The target is an integrase DNA-binding domain-containing protein from Sphingomonadaceae, and the sequence used may represent one domain of it: MLTDAAVRRIKPRDKAFKTQDMHGMYLLVQPGGGRYWRWDYRHDGKRGTVALGVYPNVSLKEARERRENARKLLEKGINPSSYGKLTRGVAAFRPEIRSPPSPTNG

The binder is a nanobody (VHH) of 118 residues, which starts as: QVQLQESGGGLVQPGGSLRLSCIASGRTFSIYALGWFRQVPGKERTFVSGIVVIDGKIYYVNSVKGRFTISRDRAKNTVYLQMNSLKPEDTAVYYCAARNVDDMKNYWGQGTQVTVSS

The site centres on a target helix bearing the charged residues E62, R66 and K72 alongside N69, A70 and L73, and extends to the segment from Y83 to F93. In the starting design, all three of the nanobody's complementarity-determining regions (CDRs) reach this surface, as does part of its framework. Residues are numbered sequentially along each chain, not by an antibody scheme. All structures and binding effects here are computed, not measured, and may be mistaken. Each variant is compared with its parent, the best design up to that point.

The replacement I31S, in CDR1, is predicted to bind worse. In the parent, I31 hydrogen-bonds through its backbone to the target's N69, whereas the variant has no reliably modelled binding position. Serine retains the same backbone groups, so the bulkier isoleucine may help by holding the loop in shape. The starting design remains the parent.

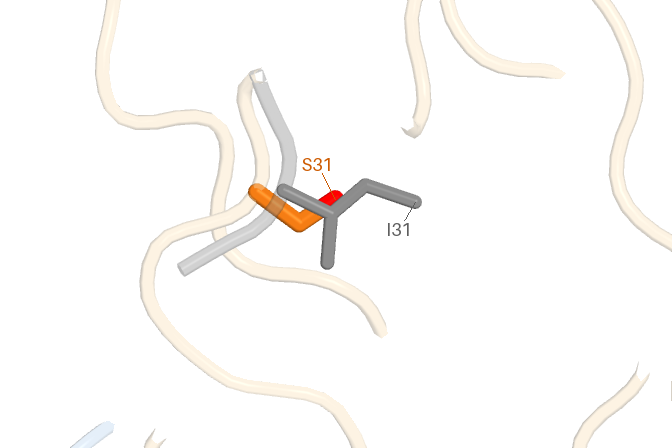
I31S, with no target residue near enough to draw; close-ups show the old side chain in gray, the new one in orange and target residues in blue. In every panel, a dashed line is a polar contact in that particular model; a bond that most other predictions lack is treated as absent in the text.

For F29L, in the same loop, the predicted effect is negative. F29 also makes a backbone hydrogen bond to the target's N69, and with leucine the placement of the nanobody becomes uncertain. Phenylalanine here often supports the fold of CDR1, a role that a smaller side chain may fill less well. F29 is retained.

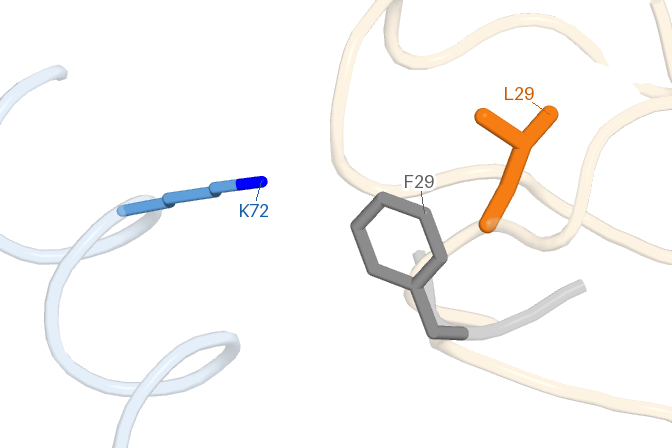
F29L, laid onto the earlier design's pose, with the target's K72.

With G56D, in CDR2, computed binding goes up. Glycine has no side chain and only grazes the target's R66, while aspartate forms a salt bridge with it. The binder's own R72 and R74 lie near R66, so a negative charge may also relieve a crowding of positive charges. This variant becomes the parent.

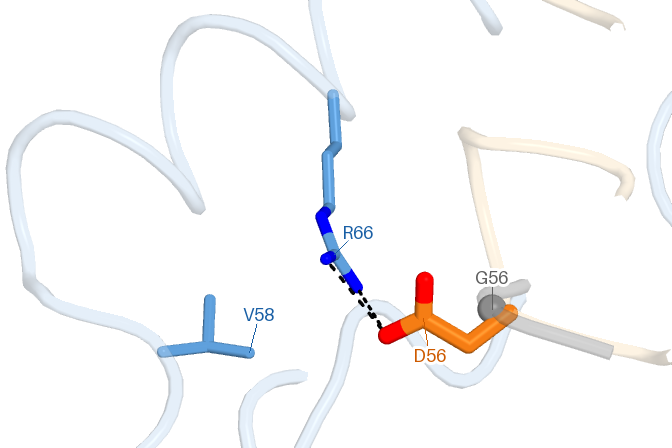
G56D with the target's V58 and R66.

D56L is expected to reduce affinity greatly. Leucine cannot make the salt bridge to the target's R66, and no dependable complex emerges. A hydrophobic group seems ill suited to this charged spot, and the aspartate stays.

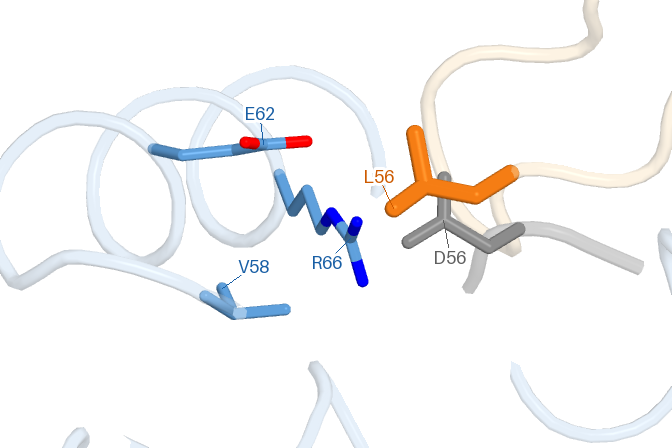
D56L with the target's V58, E62 and R66.

N106D, in CDR3, leaves computed binding about the same. Asparagine packs against the target's F93 and hydrogen-bonds to its backbone. Aspartate keeps the packing but loses the bond, and the nanobody shifts on the target. The bond therefore appears dispensable in this setting, although the shift could mask its cost. The replacement is not adopted.

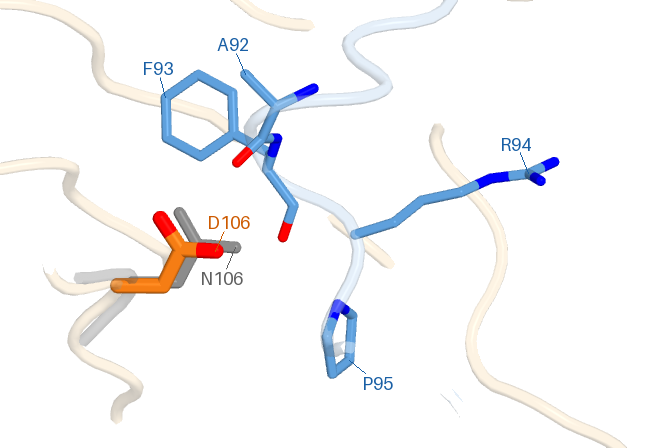
N106D with the target's A92, F93, R94 and P95.

The predicted effect of D56N is strongly negative. The salt bridge to the target's R66 disappears, and the variant cannot be placed with confidence. Because asparagine is nearly the same size and shape as aspartate, the comparison points to charge as the important property. D56 is kept.

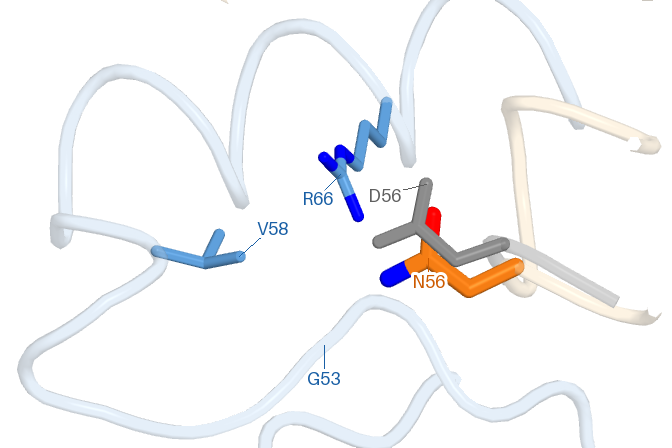
D56N with the target's G53, V58 and R66.

The CDR1 variant S30G is predicted to bind better. Serine lies at the fringe of the target's N69 and K72, and glycine only brushes N69. Elsewhere, the binder's R74 gains packing against the target's N57, while F29 loses its backbone bond to N69 and F47 its packing on the target's G89. These exchanges do not clearly explain the gain, though glycine may let the loop adopt a more comfortable conformation. S30G is carried forward.

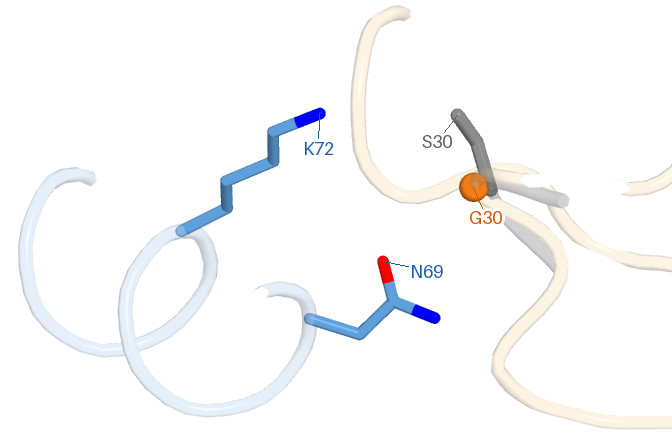
S30G with the target's N69 and K72.

Computed binding goes down sharply with D56Q. Glutamine still reaches the target's R66, packing against it and forming a hydrogen bond in place of the salt bridge. Together with the leucine and asparagine variants, this suggests that neutral contact with the arginine is a poor substitute for an opposite charge. The parent keeps D56.

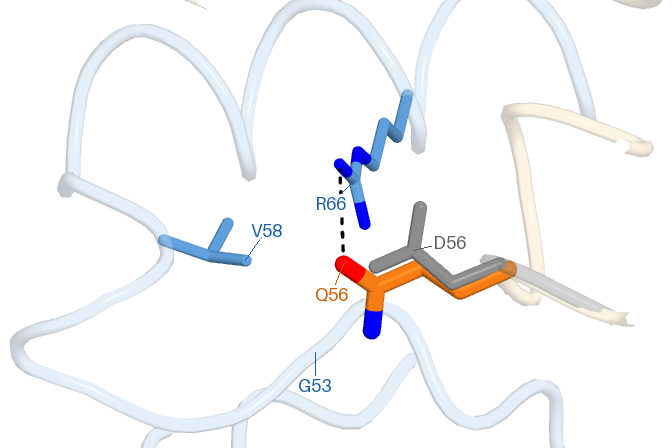
D56Q with the target's G53, V58 and R66.

N106V is expected to reduce affinity. Valine preserves the packing on the target's F93 but not the hydrogen bond to its backbone, while the binder's F29 and F47 recover their contacts with the target's N69 and G89. Aspartate lost the same bond at no evident cost, so that loss alone is an unlikely explanation. The position may prefer a polar side chain, or accommodate valine's branching poorly. N106 stays.

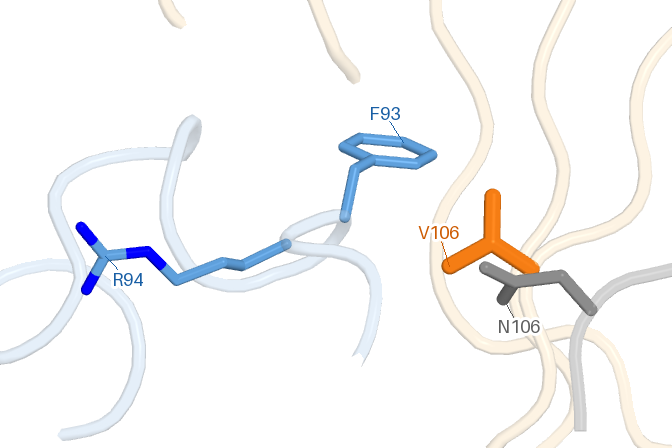
N106V with the target's F93 and R94.

I31V has an essentially neutral predicted effect. In the current parent, I31 is only in marginal contact with the target's N69, and the same is true of valine. Unlike serine, valine preserves a branched hydrophobic side chain, which may be all the loop needs. The parent is unchanged.

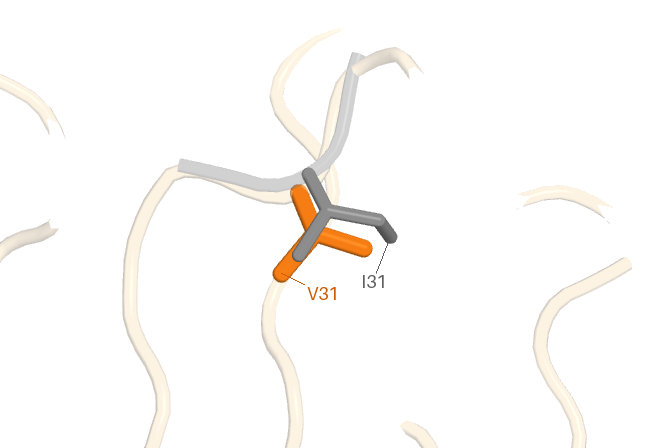
I31V, with no target residue within drawing distance.

Y32W, also in CDR1, is predicted to bind far worse. Tyrosine packs on the target's L73, and tryptophan extends this packing to Y83 and A92. The contacts thus do not account for the outcome. The larger ring may fit awkwardly, or the tyrosine hydroxyl may be missed; in either case, touching more of the target does not guarantee a better design. Y32 is retained.

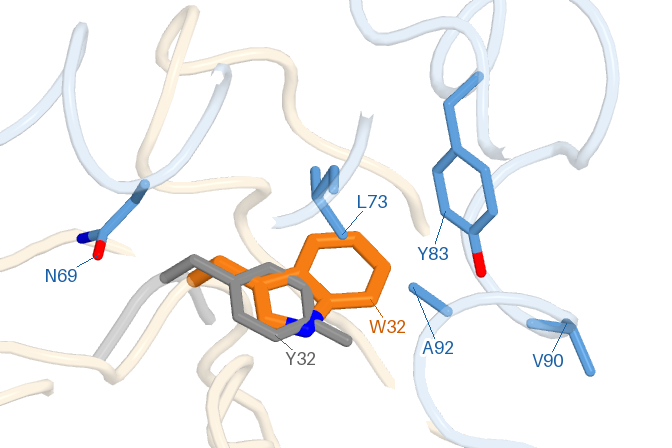
Y32W with the target's N69, L73, Y83, V90 and A92.

V53T, in CDR2, is expected to enhance affinity. Both residues hydrogen-bond to the target's R66 through their backbone. The binder's F29 regains its bond to the target's N69, and R74 loses its packing on the target's N57. Threonine keeps the branched shape of valine but adds a hydroxyl, which may suit the polar surroundings, although no new side-chain contact confirms this. The variant becomes the parent.

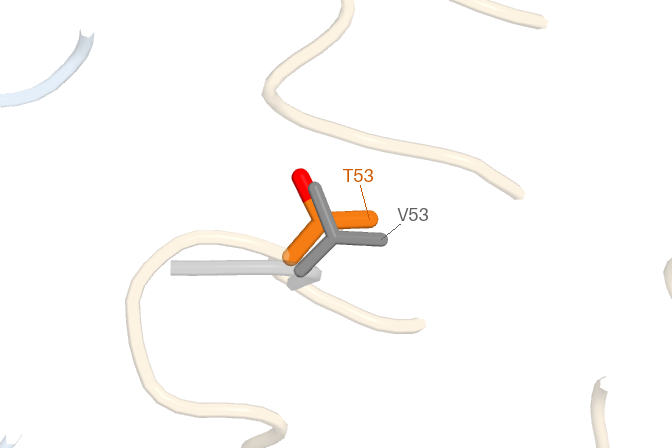
V53T, with no target residue close enough to be shown.

For G35S, at the end of CDR1, the predicted effect is positive. Glycine makes only glancing contact with the target's F93, whereas serine hydrogen-bonds to the backbone of the target's T87, and the binding position shifts. The binder's A33, F37 and A97 all lose their packing on F93. In exchange, Y32 and A33 pack on the target's L86, and A33 on T87 as well. The small hydroxyl seems to anchor a different arrangement of this target segment against the nanobody, so the gain may belong to the whole rearrangement as much as to the new bond. S35 is carried forward.

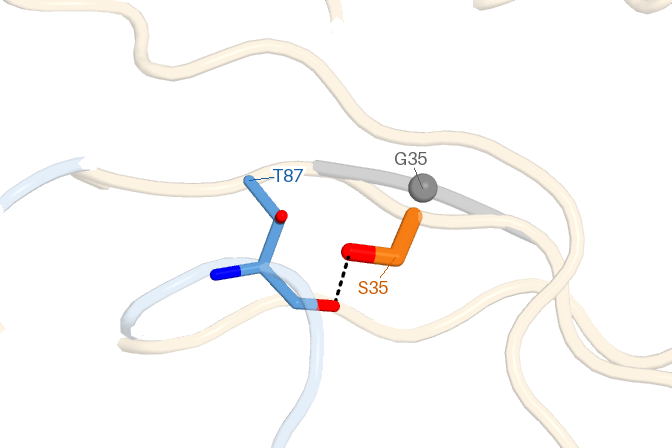
G35S with the target's T87, the old binder laid onto the new pose.

The CDR2 replacement I54S makes computed binding go down steeply. Isoleucine packs against the target's N69, A70 and Y83, spanning both parts of the site. With serine the nanobody shifts, and the residue merely skirts the target's A51, L52 and R66. A small polar group probably cannot fill the space that isoleucine occupies, and I54 stays.

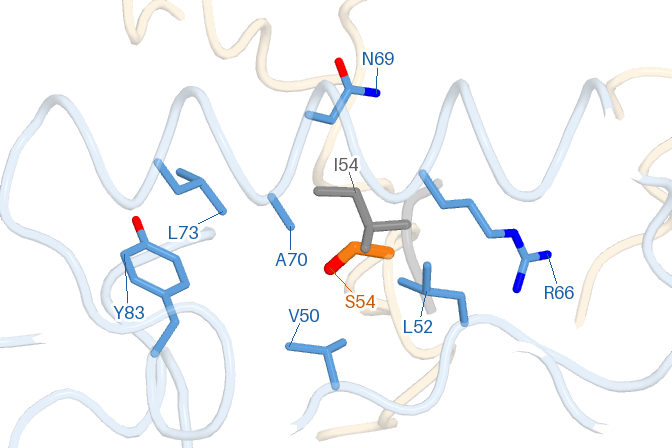
I54S with the target's V50, L52, R66, N69, A70, L73 and Y83.

M104L, in CDR3, is predicted to bind about as well as the parent. Methionine packs on the target's L73 and K76; leucine packs on K76 and I78 and adds a backbone-to-backbone hydrogen bond with F93. The binder's D102 gains a backbone bond to K76, but F29 loses its bond to the target's N69 and A33 its packing on the target's L86. Gains and losses appear to balance, and methionine is kept.

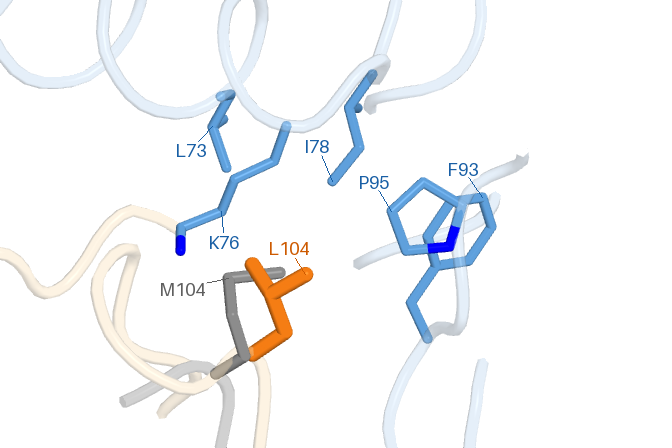
M104L with the target's L73, K76, I78, F93 and P95.

N100S, in the same loop, is expected to have little effect on affinity. Neither asparagine nor serine makes a persistent contact with the target, which is consistent with tolerance of this exchange between small polar residues. It is not carried forward.

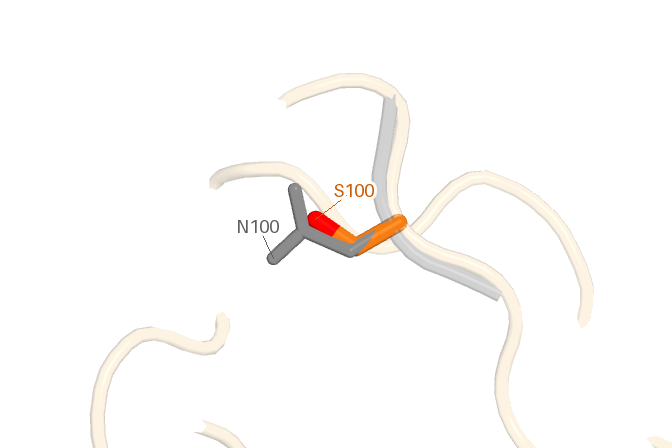
N100S, with no target residue near enough to appear.

The neighbouring replacement V101D has a large negative predicted effect. Valine packs against N69, K72 and L73 on the target helix, and with aspartate the complex is no longer modelled convincingly. Although the target's K72 and K76 might seem to invite an acid, the binder's D102 already pairs with K72, and pressing a charge against L73 probably carries a cost in lost hydration. V101 remains.

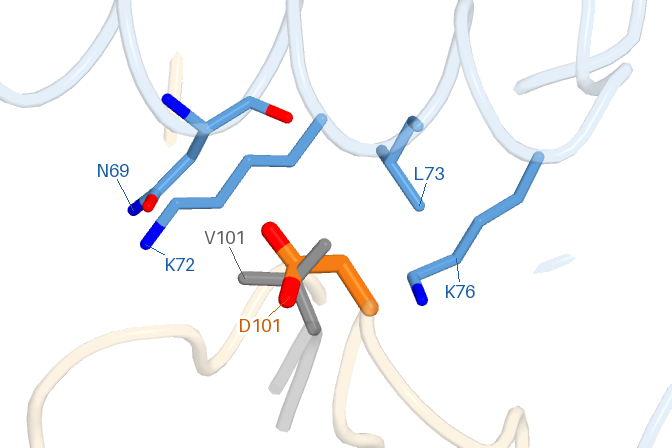
V101D, laid onto the earlier design's pose, with the target's N69, K72, L73 and K76.

M104D is predicted to bind worse. The methionine's packing on the target's L73 and K76 gives way to faint contact with K76 and E96, without a salt bridge. The nanobody shifts, its V101 gaining a backbone bond to K76 and its A33 losing the packing on the target's L86. Since leucine is tolerated here, the position seems to need hydrophobic bulk more than methionine specifically. The replacement is discarded.

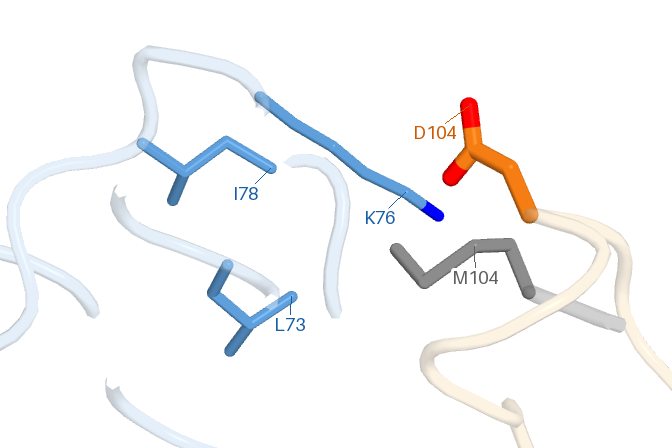
M104D with the target's L73, K76 and I78.

When I31V is made in the present parent, computed binding again scarcely moves. Either side chain just grazes the target's N69. The variant lacks the bond from the binder's F29 to N69 and the packing of its A33 on the target's L86, which suggests that neither is decisive. I31 is retained.

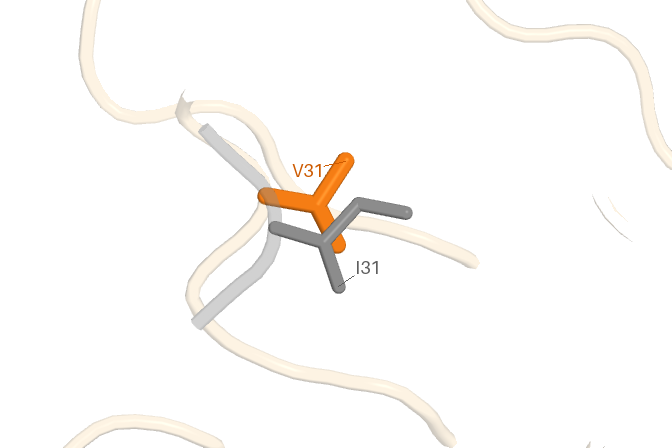
I31V, with no target residue lying close enough to draw.

The best design overall combines S30G, G35S, V53T and G56D. It is predicted to bind far better than the starting nanobody, and its interface is modelled with confidence. Its sequence is: QVQLQESGGGLVQPGGSLRLSCIASGRTFGIYALSWFRQVPGKERTFVSGIVTIDDKIYYVNSVKGRFTISRDRAKNTVYLQMNSLKPEDTAVYYCAARNVDDMKNYWGQGTQVTVSS

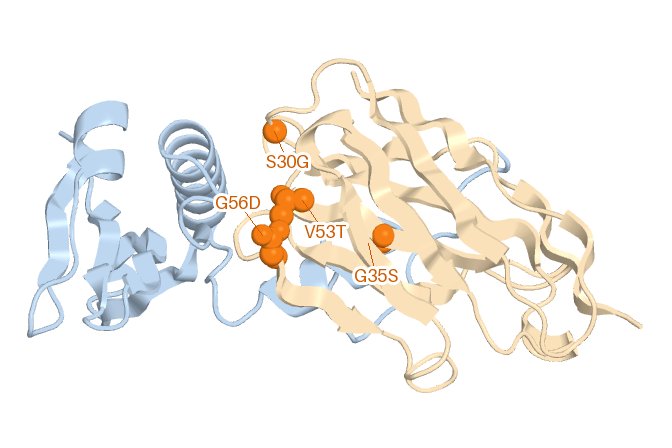
The whole final complex, with the target in pale blue, the binder in pale orange and the side chains that differ from the start as orange spheres.

Against this target, the predictions favor a negative charge facing R66 and nonpolar packing along the adjoining helix. Aspartate at binder position 56 supplies the charge, and the binder's R74 and D102 make further salt bridges to the target's E62 and K72, though these were not varied. The packing comes from the binder's I54 against the target's N69, A70 and Y83, V101 against N69, K72 and L73, and methionine or leucine at 104 against K76. Tyrosine suits binder position 32, where it contacts the target's L73 and L86.

The predictions also favor serine at binder position 35, bonded to the backbone of the target's T87, in an arrangement where the framework residues F37, F47 and W108 cover the target's T87, R88 and V90. Glycine at 30 and threonine at 53 are preferred for less evident reasons, as are phenylalanine at 29, a branched hydrophobic residue at 31 and a polar one at 106. The replacements to avoid, on the computed evidence, are leucine or a neutral amide at 56, serine at 31 or 54, tryptophan at 32, and aspartate at 101 or 104, where nearby target lysines do not appear to compensate for the lost packing.